Client: My target is a DUF6922 domain-containing protein: MMLKLRRPLFWDIKESDIEKVIAESPEWVIPRVFDYGTLADIREVINLYGEEKTKEMLSRNKMKPLVRSMAYLFLQFDPEKRYAS

My starting minibinder is: MSDEAREEFEKLARYLRELLSISEAIELLKNMAFDMKYMGYEVDVEVDKGGNEAVLTVIDRKAKQRIKIRVRREGDDEGEYSVEFRIRRLKQ

Computed backbone of the complex, before any changes:
């Protein structure tokens, strides 16, 4: 069985449910990966869901500083205009 | 400094080691310093004129510590850079 994201990111999800969570719950998965993933995990989650879905899901909650920086670096997404110059 | 803020700087150092280009690494340091400074933390970043080195410094007066994160170009390729993470005691 091949998971599209690394299994350690889902420590609180039953193994048999992980594929379903990835397929059906990007609003949970995307912030999880940005909060706890490596840079490779972040690249993979963007590749998996696409840039527009990723920006949409990230915009639903206040981003931590490093998450905000990663969203800007990888997606040019700066909804609070923190980095505009 | 809060545990959450310290975790952000520690995570930053780990990300800097994950094969960013020196240009991206410096941009990340500058953005993180700006964001944390905007939130009220005692943090600053210095970047040399050539864009070959950047040093982020955090002063944690409650813990009497200084944290430094340095990226430095080590070769001609953008991916050839080093990351140093140091914690030192502040003097009395």
């Amino acid at each position: 069985m091949m998971l599209k994201l690394r299994r350690p990111l889902f420590w609180d999800i039953k193994e048999s449910d992980i594929e379903k969570v990835i397929a059906e719950s990007p609003e949970w998965v995307i912030p999880r990966v940005f909060d706890y993933g490596t840079l490779a995990d972040i690249r993979e989650v963007i590749n998996l869901y696409g840039e527009e879905k990723t920006k949409e899901m990230l915009s639903r909650n206040k981003m931590k500083p490093l998450v905000r920086s990663m969203a800007y670096l990888f997606l040019q997404f700066d909804p609070e205009k923190r980095y505009a110059s | 400094m809060s545990d959450e803020a310290r975790e952000e700087f520690e995570k930053l150092a780990r990300y800097l080691r994950e094969l960013l280009s020196i240009s991206e690494a410096i941009e990340l340091l500058k953005n993180m310093a700006f964001d944390m400074k905007y939130m009220g933390y005692e943090v600053d970043v210095e970047v040399d004129k050539g864009g070959n080195e950047a040093v982020l410094t955090v002063i944690d007066r409650k813990a009497k510590q200084r944290i430094k994160i340095r990226v430095r170009r080590e070769g001609d390729d953008e991916g050839e850079y080093s990351v140093e993470f140091r914690i030192r005691r502040l003097k009395q």

Consultant: Every structure and effect discussed here comes from computational prediction, not measurement.

Client: Binder Y15 hydrogen-bonds to the target's G37 backbone and rests against T38, L39, I42, L66 and M70, while binder E24 touches target L73. Does Y15F with E24A improve binding?

Consultant: No, predicted binding is much worse, with no reliable placement on the target. Losing the tyrosine hydroxyl may matter, but so may shortening E24.

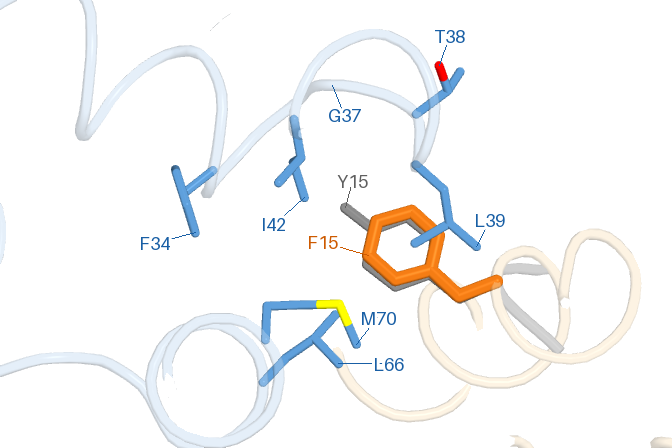
Y15F near target G37, L39 and M70, with the old side chain gray, the new one orange and target residues blue. Only one of the repeated predictions is pictured each time, with dashes for its possible hydrogen bonds; the text goes by what most predictions agree on, which may be fewer bonds.

Client: Binder K11 hydrogen-bonds to the backbone of target F34 and D35. Binder L28, M32 and Y38 touch target M70, P65/L66 and R82, respectively. Which way do K11R, L28F, M32V and Y38R shift affinity?

Consultant: Sharply downward, in the prediction. No dependable complex emerges, though arginine beside target R82 could cause repulsion.

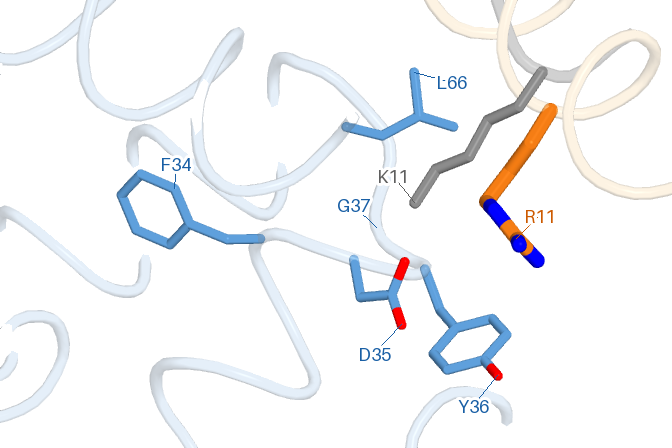
K11R near target F34, D35 and L66.

Client: Binder E27 grazes target Y72 and L73, binder M32 and M39 touch target P65, and binder D35 forms salt bridges with target R68 and R82. Are E27L, M32G, D35N and M39A tolerated together?

Consultant: No, expected affinity falls steeply, and the binding mode is uncertain. Removing both a charge partner and nonpolar cover for target P65 is a plausible cause.

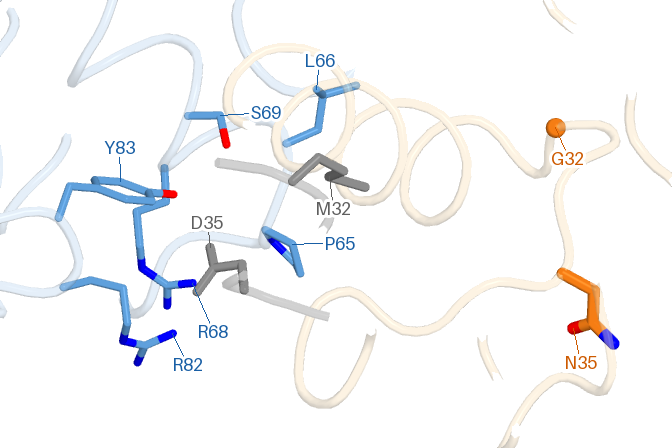
D35N and M32G, overlaid on the earlier pose, near target P65, R68 and R82.

Client: Binder Y15 lies against target L39 and M70, binder M32 and M39 against target P65, and binder L19 has no lasting contact. Will the Y15L, L19F, M32F, M39E variant bind worse?

Consultant: No, it is predicted to bind far better, and becomes the best design so far. L15 keeps target T38, L39, L66 and M70, while F19 reaches target L39 and L73. F32 covers target P65 and L66, its backbone hydrogen-bonding to S69. E39 pairs with target R82, though binder D35 loses both salt bridges. Fuller coverage of the hydrophobic patch probably helps, but no substitution earns the credit alone. All four carry forward.

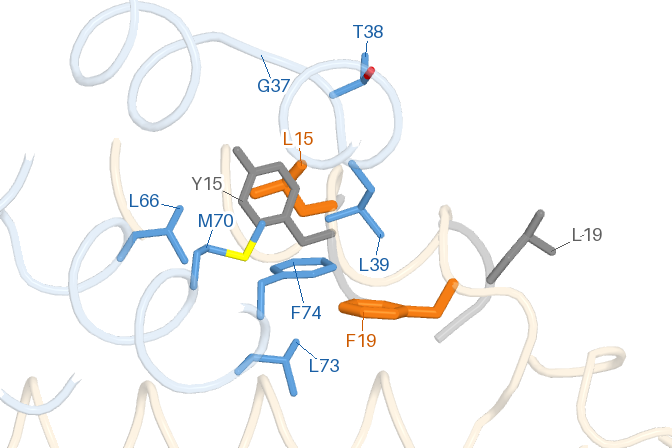
Y15L and L19F near target L39, M70 and L73.

Client: Binder E27 now touches target L73, F32 and E39 sit as you describe, and binder V45, on a strand, has no stable contact. Should I expect E27M, F32M, E39A and V45L to boost binding?

Consultant: No, expect a large decline, with no trustworthy pose. Giving up the ring over target P65 and the salt bridge to R82 may be responsible.

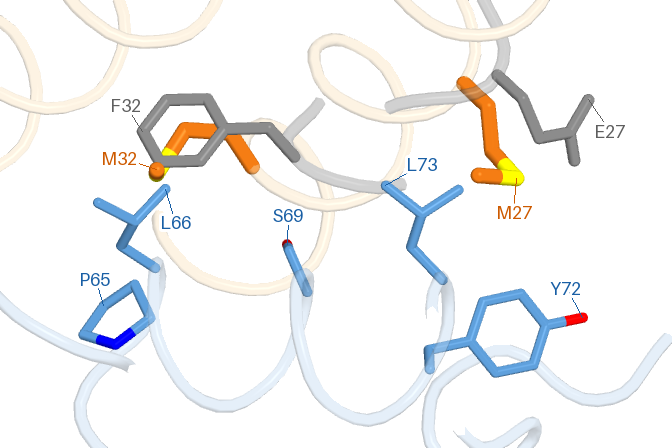
F32M and E27M near target P65, L66 and L73.

Client: Binder E24 skims target R43 and L73, and binder Y38 leans on target R82. What's the likely effect of E24D with Y38F?

Consultant: A large predicted loss. F38 still meets target R82 and new salt bridges form elsewhere, but D24 makes no lasting contact and binder L28 leaves target S69 and L73. The second helix may sit less snugly.

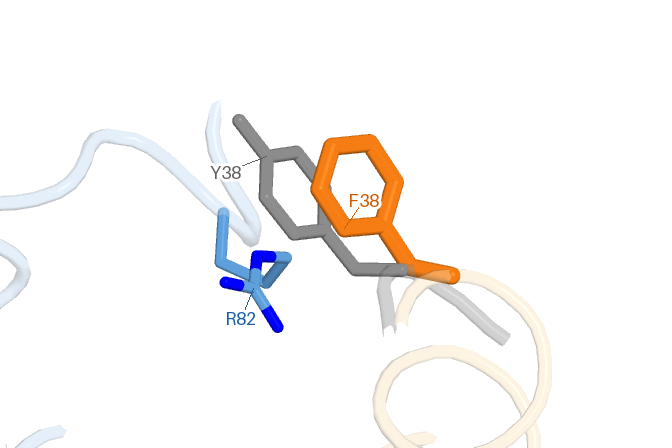
Y38F beside target R82.

Client: Binder K11 makes a salt bridge and a hydrogen bond with target D35, while binder E27 meets target L73. Does K11H with E27N improve binding?

Consultant: No, modelled binding is far worse, and the placement is unresolved. Histidine is shorter than lysine and mostly neutral, so it probably cannot keep that salt bridge.

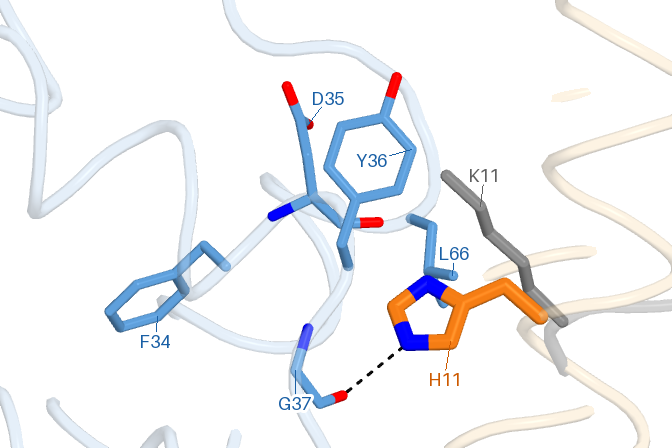
K11H near target D35, Y36 and L66.

Client: Binder E4 brushes target K64, and binder Y38 contacts target R82. Which way do E4D and Y38L move affinity?

Consultant: Downward, by a wide predicted margin. D4 has no steady partner, and L38 still touches target R82, but binder N31 loses its hydrogen bonds to target S69. Tyrosine's flat, polar-tipped ring may suit arginine better than leucine or phenylalanine does, though neither variant isolates this.

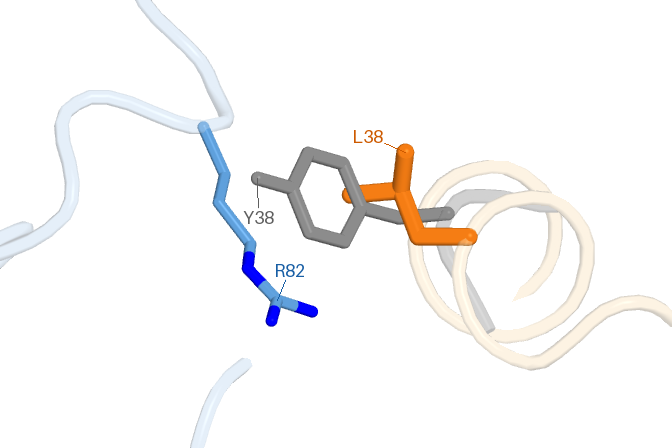
Y38L beside target R82.

Client: Binder L12 rests on target L66, and binder F34 on target R82 and Y83. Is L12W with F34Q tolerated?

Consultant: No, much of the predicted affinity is lost, and no clear pose remains. Tryptophan may crowd target L66, while glutamine offers less nonpolar surface.

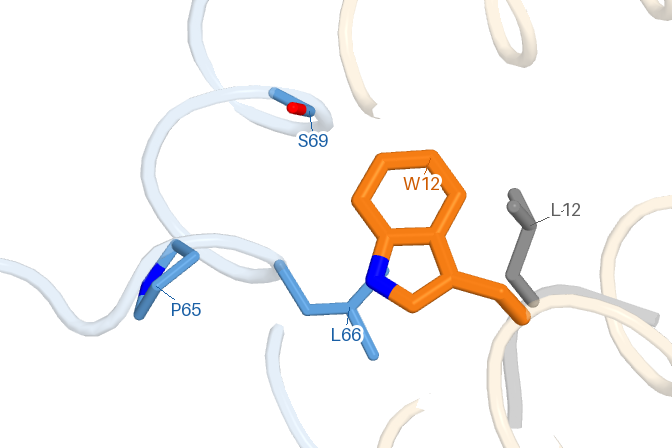
L12W near target P65, L66 and S69.

Client: Binder N31 hydrogen-bonds with target S69 and Y83. Will N31F bind worse when paired with L12N, at the contact with target L66?

Consultant: Yes, far worse by prediction, without a credible complex. Asparagine may be too polar for that leucine contact, and phenylalanine too bulky beside target S69.

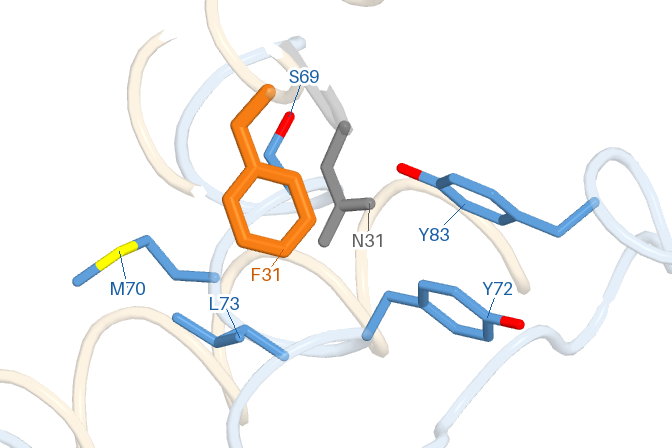
N31F, overlaid on the earlier pose, near target S69, Y72 and Y83.

Client: Binder F19, in a loop, spans target L39 and L73, and binder F34 meets target R82 and Y83. Should I expect a boost from F19L with F34I?

Consultant: No, expect a steep decline. I34 keeps both partners, but L19 reaches only target L39, and binder L28 also loses target L73. Uncovering that leucine may outweigh the salt bridges gained elsewhere.

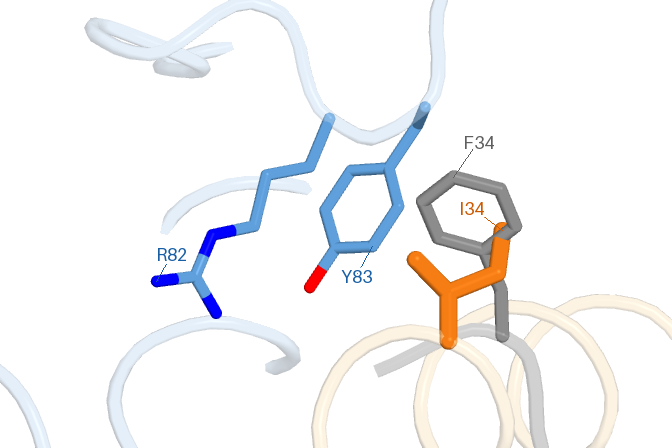
F34I beside target R82 and Y83.

Client: Binder K68 and E80 make no lasting target contact. What's the likely effect of K68E and E80D together with F19L and F34I?

Consultant: Again a large predicted loss. E68 and D80 stay out of contact, and binder L19 and L28 again miss target L73, which points toward the shared pair of substitutions.

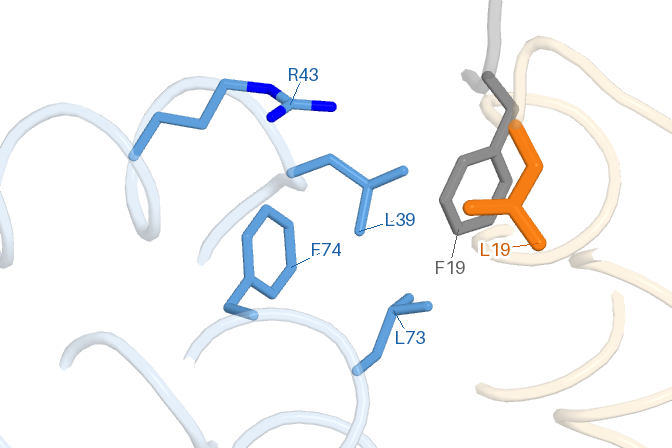
F19L near target L39 and L73.

Client: Binder F19 covers target L39 and L73, and binder F32 covers target P65 and L66. Does F19M with F32H improve binding?

Consultant: No, computed binding is much worse. M19 retains only target L73. H32 keeps its packing and hydrogen-bonds to target S69, but binder L12 loses target L66. A flexible chain and a polar ring may cover this greasy surface less well.

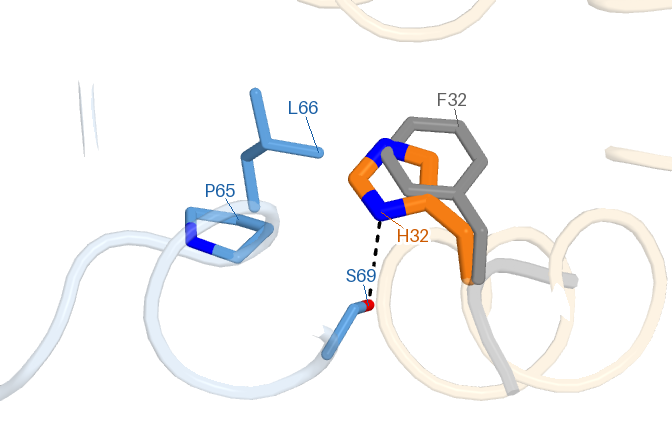
F32H near target P65, L66 and S69.

Client: Binder E18 lies against target T38 and L39, hydrogen-bonding to the latter's backbone, and binder L12 touches target L66. Where do L12M and E18I take affinity?

Consultant: Far downward, as modelled, with no settled pose. Isoleucine's side chain cannot accept that hydrogen bond, which may contribute.

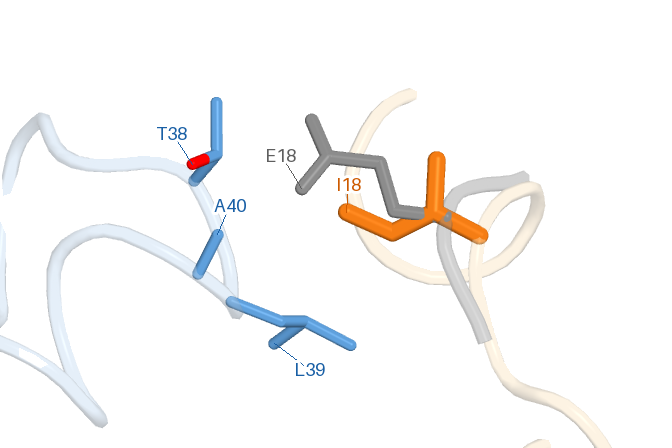
E18I near target T38, L39 and A40.

Client: Binder E8 and E18 hydrogen-bond to the target backbone at L66 and L39, while binder Y38 and E39 engage target R82. Are E8Y, E18Q, Y38Q and E39R tolerated?

Consultant: No, predicted affinity drops heavily, and the binder cannot be placed reliably. Removing three acids and adding arginine probably suits the target's basic K64 and R82 poorly.

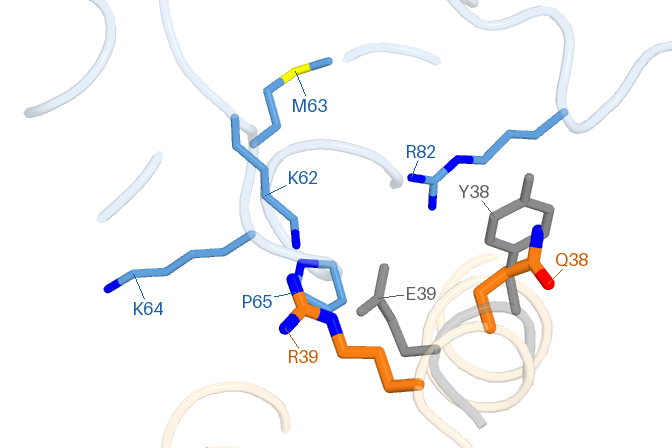
E39R and Y38Q, overlaid on the earlier pose, near target K62, K64 and R82.

Client: Binder N31 bonds with target S69 and Y83, and binder F34 touches target R82 and Y83. Will the N31V, F34I variant bind worse?

Consultant: No, it is predicted to bind better, and both substitutions are kept. V31 nestles against target S69, Y72 and Y83, and I34 retains both partners. Binder D35 regains its salt bridge to target R82, although binder F19 loses target L73. A compact nonpolar residue may fit well beside the two tyrosines. F34I's presence here also makes F19L the likelier cause of their earlier joint losses.

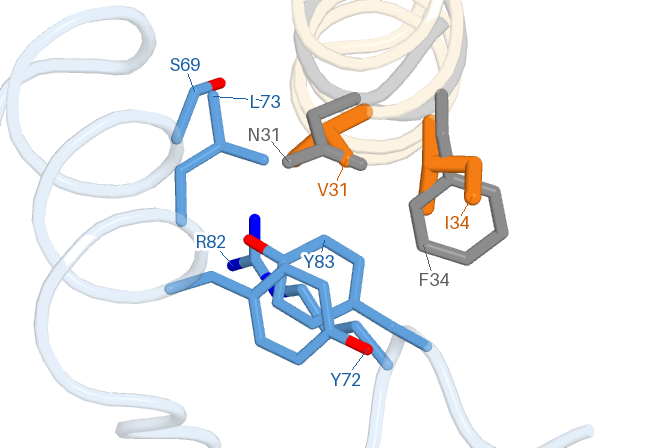
N31V and F34I near target S69, Y72, R82 and Y83.

Client: Which design is best overall?

Consultant: The one carrying Y15L, L19F, N31V, M32F, F34I and M39E, which has a confidently modelled interface and is predicted to bind far better than the start: MSDEAREEFEKLARLLREFLSISEAIELLKVFAIDMKYEGYEVDVEVDKGGNEAVLTVIDRKAKQRIKIRVRREGDDEGEYSVEFRIRRLKQ

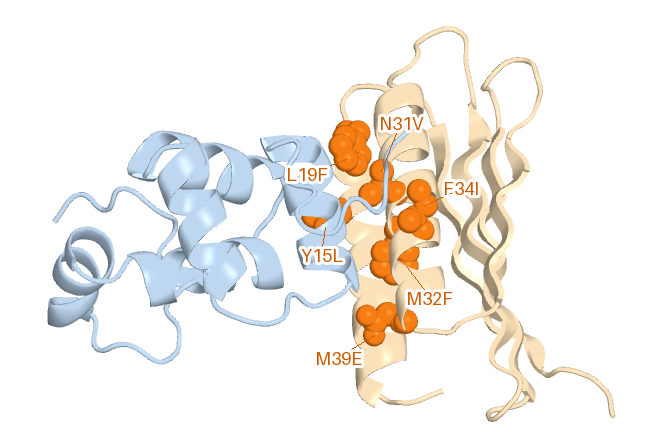
The final complex, with the target pale blue, the binder pale orange and side chains that differ from the start as orange spheres.

Client: What does this target want from a binder?

Consultant: The predictions favor a nonpolar face over target L39, P65, L66, M70 and L73, built from binder leucines at 12, 15 and 28 and phenylalanines at 19 and 32. Branched binder V31 and I34 extend it to target Y83. Polar anchors surround this face: binder E8 and E18 bond to the target backbone, binder K11 pairs with target D35, and binder D35 and Y38 engage target R82.

They disfavor variants that remove those anchors, replace either phenylalanine, or put large rings at binder positions 12 or 31, and extra salt bridges do not appear to make up for lost packing. Because the substitutions all come in groups, each single-position preference remains an inference.